Researcher: The target is an amphi-Trp domain-containing protein from Thermodesulfobacteriota, and the binder is a nanobody.

Target: MMSKQKFTYDSIQDVNSVKRYLKSLIRSIDEGKITLTSEDDSIDLKIRNLLHFSIEARKKGRKNRLTLEMRWTDKKEFPIEDDSKPVKISS

Starting design: DVQLVESGGGLVQAGGSLRVSCAASGRTYSIRATGWFRQAPGKEREFVAAINSRSGSTYYADSVKGRFTISRDSAKNTVYLQMNSLKPEDTAVYYCAAAVRFPGIFINRQEQYDYWGQGTQVTVSS

In silico complex, binder last:
């Protein structure tokens, strides 16, 4: 999609730093908005009361992975349908 | 073992300007980011601006972009917040904070900051 924003972050952190990031995430959720910021960019995500939440954990030998995902849709006014394009940007 | 002291707060008319300062002492070489937060009566502390101690990159809350400028004088270990076009909504106690590990994507979050000053009152009259 031409207008989507993407914000990515990757780093190696010790456990205490990860805990501080999670604390900031929890507080952001409490306040209803998550703001992620880099030197030249930022993204604001408004949290809703209901969201899709999933956790996936994998263990292979000595390697471990934990993935957490939250998904939701912002509130918005209903768009006026264009009768000339019945199959549109619905994907 | 980092101490932060804010100064420069006061009373100013709406539309006016004010500069607040944050002087750091102690193990100042360990500071990776310095931020300004503010707290109005009855509200939670909120992010205003921050500066990366190594790169000098600056970060601002949307509510102050274009009006406030954060800067650093590394020779004096002092960070400044120049506040222009002040509004009554800017009235708050302004706190300086320092982080010894760069906060990264949560530079706007108070939980990332290790040391805090006592605050300086800024009051904007209408």

How does it sit?

Modeller: Mainly through CDR3. Numbering sequentially rather than by an antibody scheme, binder I105 pairs backbones with T37 in a target strand, while binder F106 nestles against target Y21, S24, L25 and L36. CDR2 reaches the target loop around E39. All structures and binding effects here are computed estimates, not measurements.

Researcher: What about mutating S to I at position 55, S to F at 57, G to E at 104 and Q to R at 112?

Modeller: That candidate ranks far worse, with no reliable placement. Binder S57 originally hydrogen-bonds to target E39, and binder Q112 to target R20 and S24. Disturbing these may contribute, but no mutation is isolated.

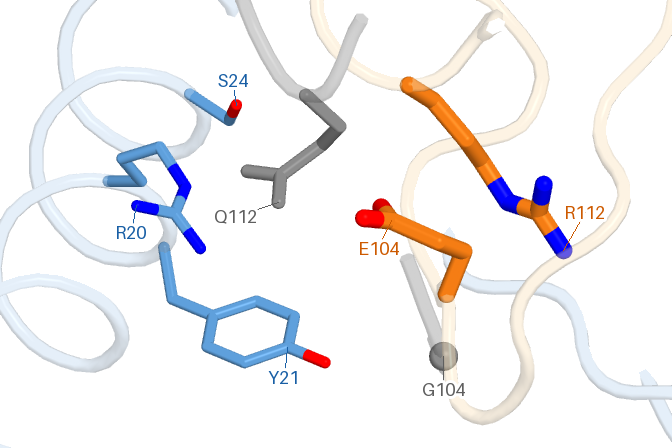
Q to R at 112 and G to E at 104, with old side chains gray, new ones orange, and target R20, Y21 and S24 blue. These views use one predicted model apiece and draw its polar contacts as dashes; only those that persist from model to model count as bonds in the text.

Researcher: And R to H at position 101, I to K at 105, F to L at 106 and E to Q at 111?

Modeller: It is expected to be a much weaker binder, and its pose is uncertain. Lysine puts charge where isoleucine meets target F7, Y9 and L36, which probably costs. The side chains forming salt bridges with target D14 and R27 also go.

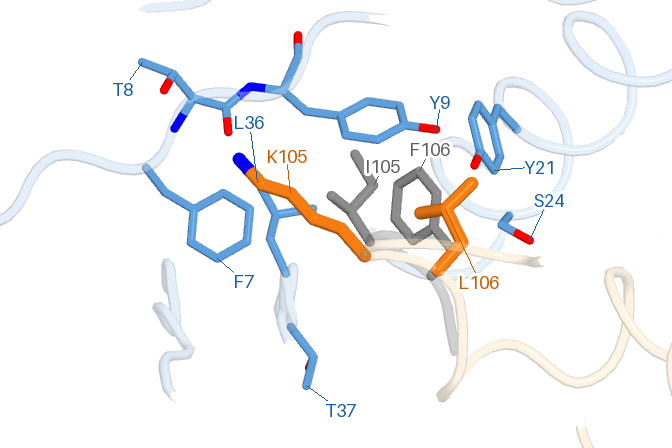
F to L at 106 and I to K at 105, overlaid on the earlier pose beside target F7, Y9, Y21 and L36.

Researcher: Take F to L at position 102, I to F at 107, N to S at 108 and Q to L at 112.

Modeller: That ranks far lower, without a trustworthy pose. Binder I107 and N108 originally lie against target T37 and T35, so resizing them might upset the fit along the strand.

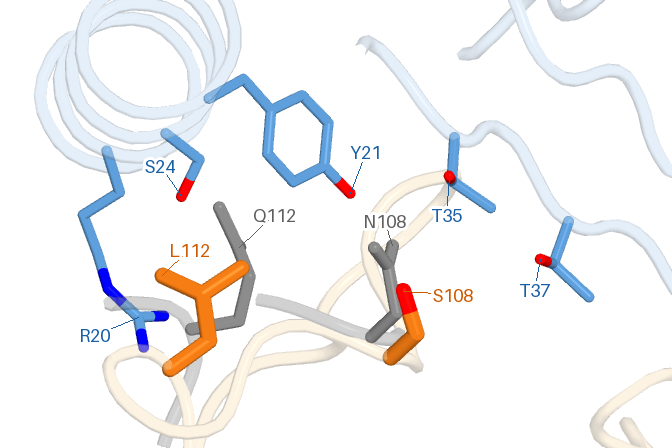
Q to L at 112 and N to S at 108, with target R20, S24 and T35.

Researcher: F to Q at position 102 alone?

Modeller: The ranking hardly moves. Both side chains only graze target Y21, and losing binder P103's backbone hydrogen bond to that tyrosine seems tolerable.

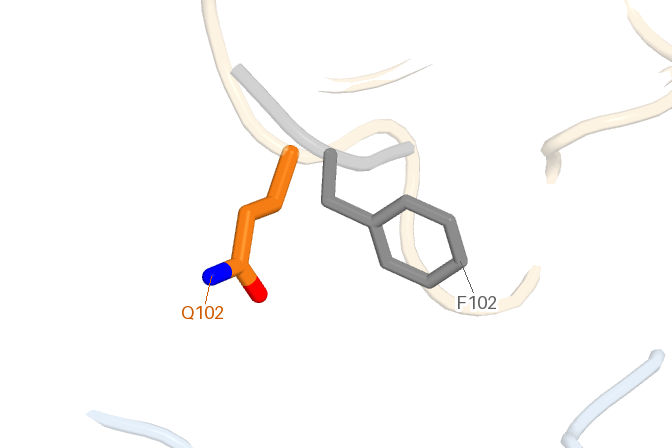
F to Q at 102, with no target residue close enough to draw.

Researcher: What about R to Q at position 101?

Modeller: The predicted effect is neutral, so the start remains the incumbent. Glutamine keeps the hydrogen bond to target S17 but loses the salt bridge to D14, suggesting that charge pair is dispensable.

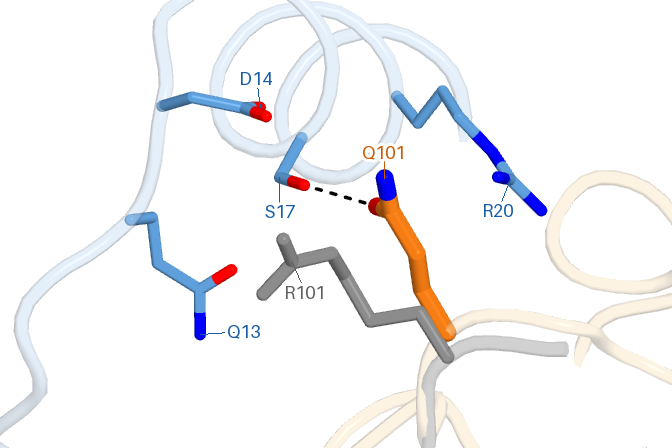
R to Q at 101, with target D14 and S17.

Researcher: Consider Y to Q at position 59, R to Y at 109, E to K at 111 and Q to L at 112.

Modeller: The modelled interaction gets much weaker, and no dependable pose emerges. Binder R109 and E111 originally pair with target E31 and R27. Lysine could turn the latter attraction into repulsion, though the other mutations may contribute.

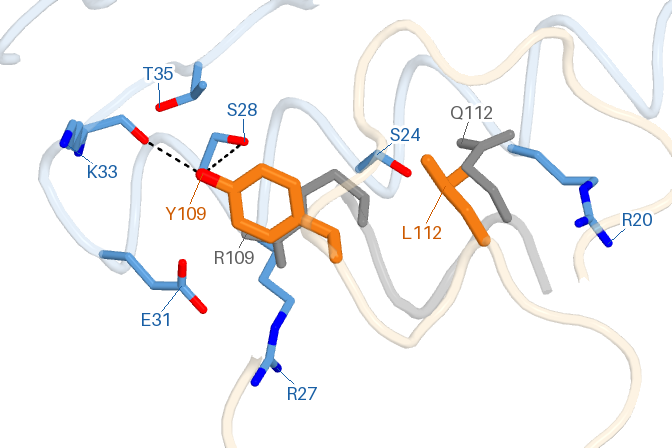
R to Y at 109 and Q to L at 112, with target R20, R27 and E31.

Researcher: N to Y at position 52 with R to S at 101?

Modeller: This ranks higher and becomes the incumbent. Asparagine makes no lasting contact, whereas the longer tyrosine lies across target T37, S38 and E39 and hydrogen-bonds to T37. Binder S55 gains contacts with target E39, and binder S101 hydrogen-bonds to target R20 in place of arginine's links to D14 and S17. Better loop coverage is a plausible reason, but the mutations share the credit.

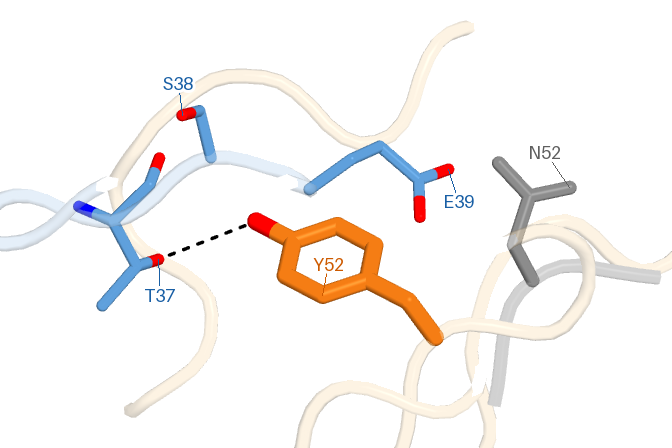
N to Y at 52, with target T37, S38 and E39.

Researcher: S to T at position 55 with Q to N at 112?

Modeller: The predicted effect is negative. Threonine retains only part of serine's hydrogen bonding to target E39. Asparagine keeps glutamine's bond to target S24 but loses those to R20, perhaps because it is shorter.

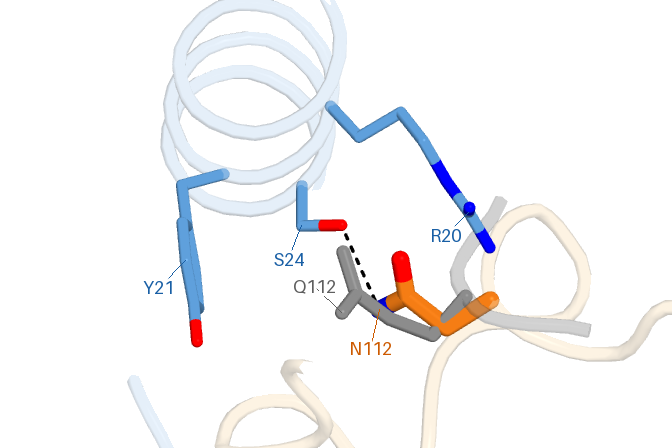
Q to N at 112, with target R20, Y21 and S24.

Researcher: And Q to M at position 112?

Modeller: It ranks lower than the incumbent. Methionine rests against target Y21 but gives up the hydrogen bonds to R20 and S24, apparently a poor exchange in this setting.

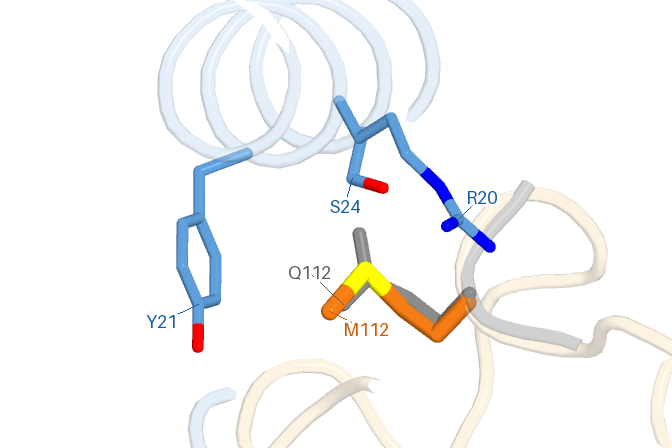
Q to M at 112, with target R20, Y21 and S24.

Researcher: How about Y to I at position 59, S to L at 101, I to L at 107 and N to L at 108?

Modeller: That is expected to be a weaker binder. Isoleucine lacks the hydroxyl with which tyrosine bonds to the target backbone at S38 and D41. Binder L101 and L107 only brush target R20 and T37, and closer contact between binder L108 and target T35 seemingly cannot compensate.

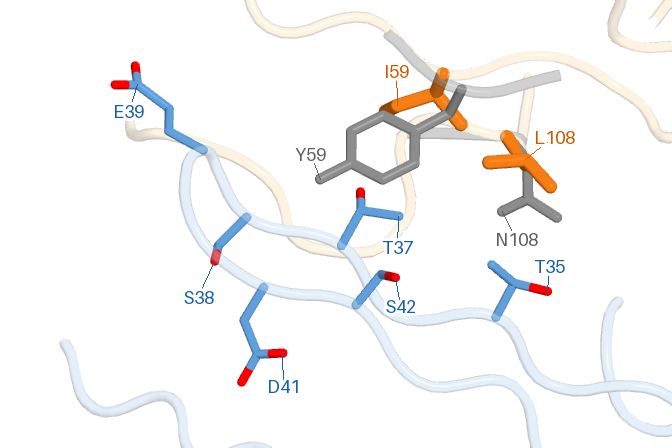
Y to I at 59 and N to L at 108, with target T35, T37, S38 and D41.

Researcher: Y to G at position 59 with Q to R at 112?

Modeller: The candidate ranks far worse and cannot be placed reliably. Glycine removes the ring lying against target T37 and S42, while arginine may be repelled by target R20.

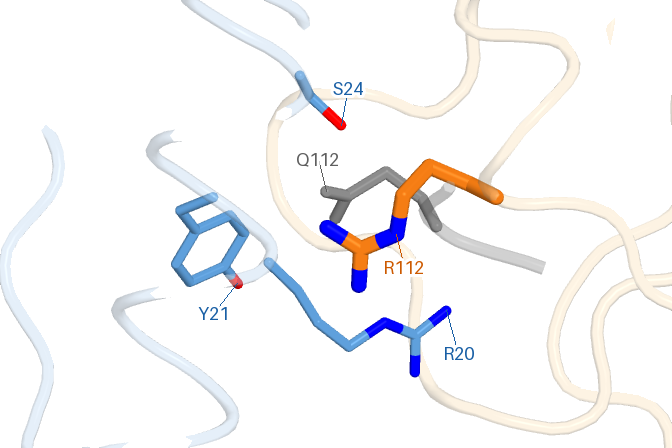
Q to R at 112, with target R20, Y21 and S24.

Researcher: Take Y to Q at position 59, R to G at 109, Y to V at 113 and D to N at 114.

Modeller: The predicted effect is strongly negative. The pose is unresolved, but removing the binder's salt-bridge partners for target E31 and R20, along with the ring at 59, is a plausible cause.

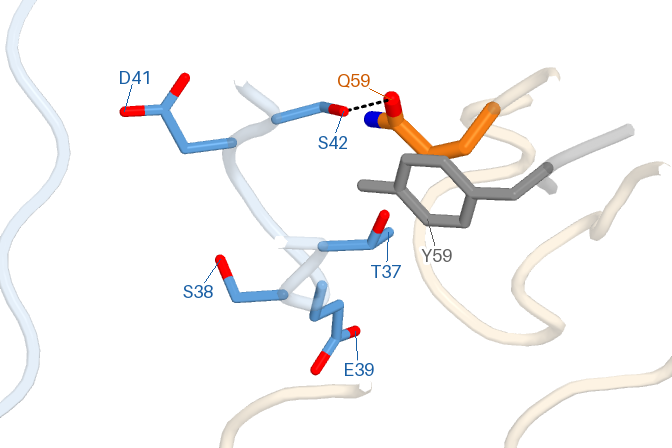
Y to Q at 59, with target T37, S38, D41 and S42.

Researcher: F to P at position 102?

Modeller: It ranks worse. Both residues only skim the target, so direct contacts explain little. Proline may constrain CDR3 unfavorably, and binder S55 loses a backbone hydrogen bond to target E39.

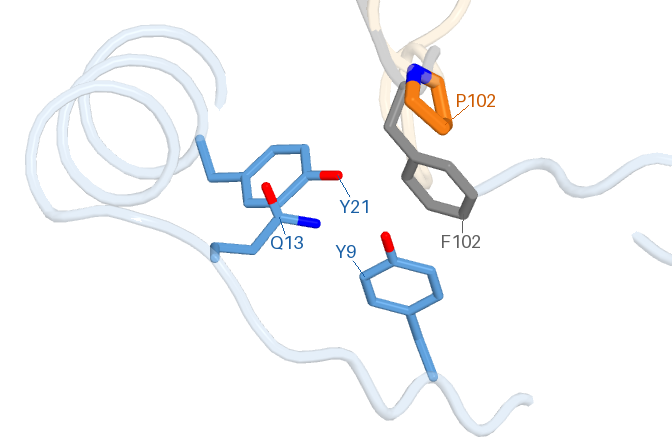
F to P at 102, with target Y9, Q13 and Y21.

Researcher: Consider P to D at position 103, I to V at 107, R to Q at 109 and Q to M at 112.

Modeller: The modelled interaction gets stronger, and all four carry forward. Aspartate hydrogen-bonds to target Y9, where proline has no stable contact. Binder positions 104, 105 and 107 gain backbone hydrogen bonds to target T37. Glutamine replaces the salt bridge to target E31 with a hydrogen bond, and methionine trades hydrogen bonds for packing against target R20 and Y21. Since methionine alone ranks lower, its companions presumably offset or accommodate it.

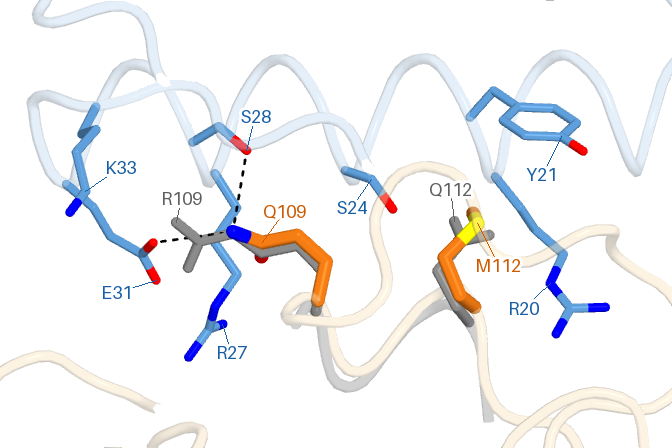
R to Q at 109 and Q to M at 112, with target R20, Y21, S28 and E31.

Researcher: G to V at position 104?

Modeller: It ranks far higher and becomes the incumbent. The contacts don't explain the size of the gain: valine only grazes target T37 and S38, and binder positions 104 and 105 lose their new bonds to T37, while binder D103 gains a backbone bond to target Y21. Valine, being less flexible than glycine, may steady the loop.

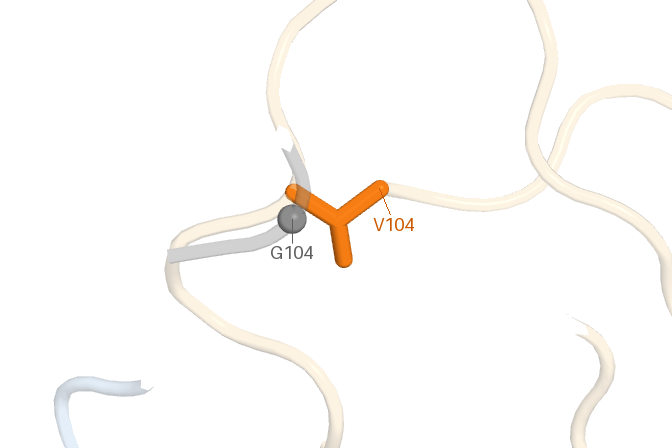
G to V at 104, with no target residue close enough to draw.

Researcher: F to G at position 102 with D to Y at 103?

Modeller: The modelled interaction gets weaker. In the incumbent, binder F102 sits against target S17, R20 and Y21, and glycine forfeits that packing. Tyrosine still touches target Y9 but loses aspartate's hydrogen bond to it. Either loss could matter.

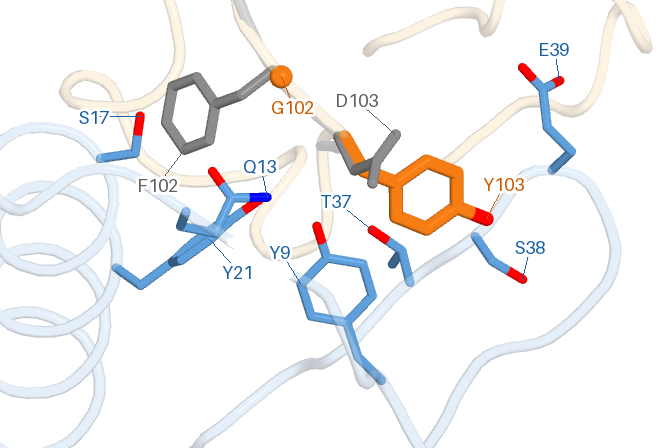
D to Y at 103 and F to G at 102, with target Y9, S17 and Y21.

Researcher: Which design is best overall?

Modeller: The one carrying Y52, S101, D103, V104, V107, Q109 and M112. It ranks far higher than the start, with a confidently predicted interface.

Final design: DVQLVESGGGLVQAGGSLRVSCAASGRTYSIRATGWFRQAPGKEREFVAAIYSRSGSTYYADSVKGRFTISRDSAKNTVYLQMNSLKPEDTAVYYCAAAVSFDVIFVNQQEMYDYWGQGTQVTVSS

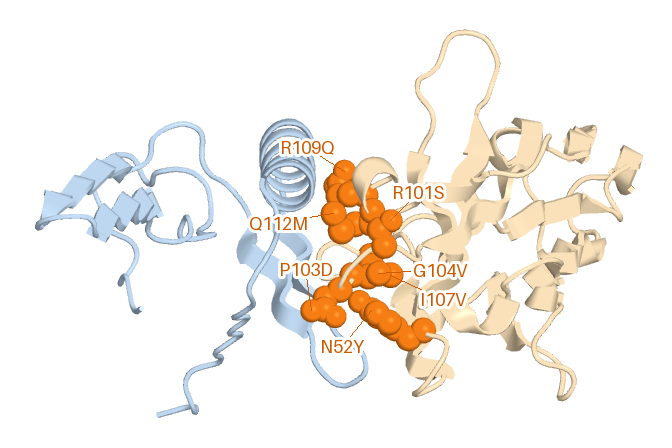
The final complex, target pale blue and binder pale orange, with side chains that differ from the start as orange spheres.

Researcher: What does this target want from a binder?

Modeller: The predictions favor a hydrophobic center, with binder I105 and F106 covering target Y9, Y21 and L36, and backbone pairing at target T37. They favor tyrosines at binder positions 52 and 59 to pack and hydrogen-bond along the adjoining loop, with serine at 55 beside target E39. Valine at binder 104 is the clearest individual gain, alongside a ring at 102 and a hydrogen-bond acceptor at 103. Against the target helix, the favored binder offers a polar residue at 109 and an acid at 114 for target R20.

The predictions disfavor proline at binder 102, and methionine at 112 without accompanying mutations. Positive charge at 105, 111 or 112 and loss of the tyrosine at 59 also look best avoided, though that evidence comes only from combined mutations.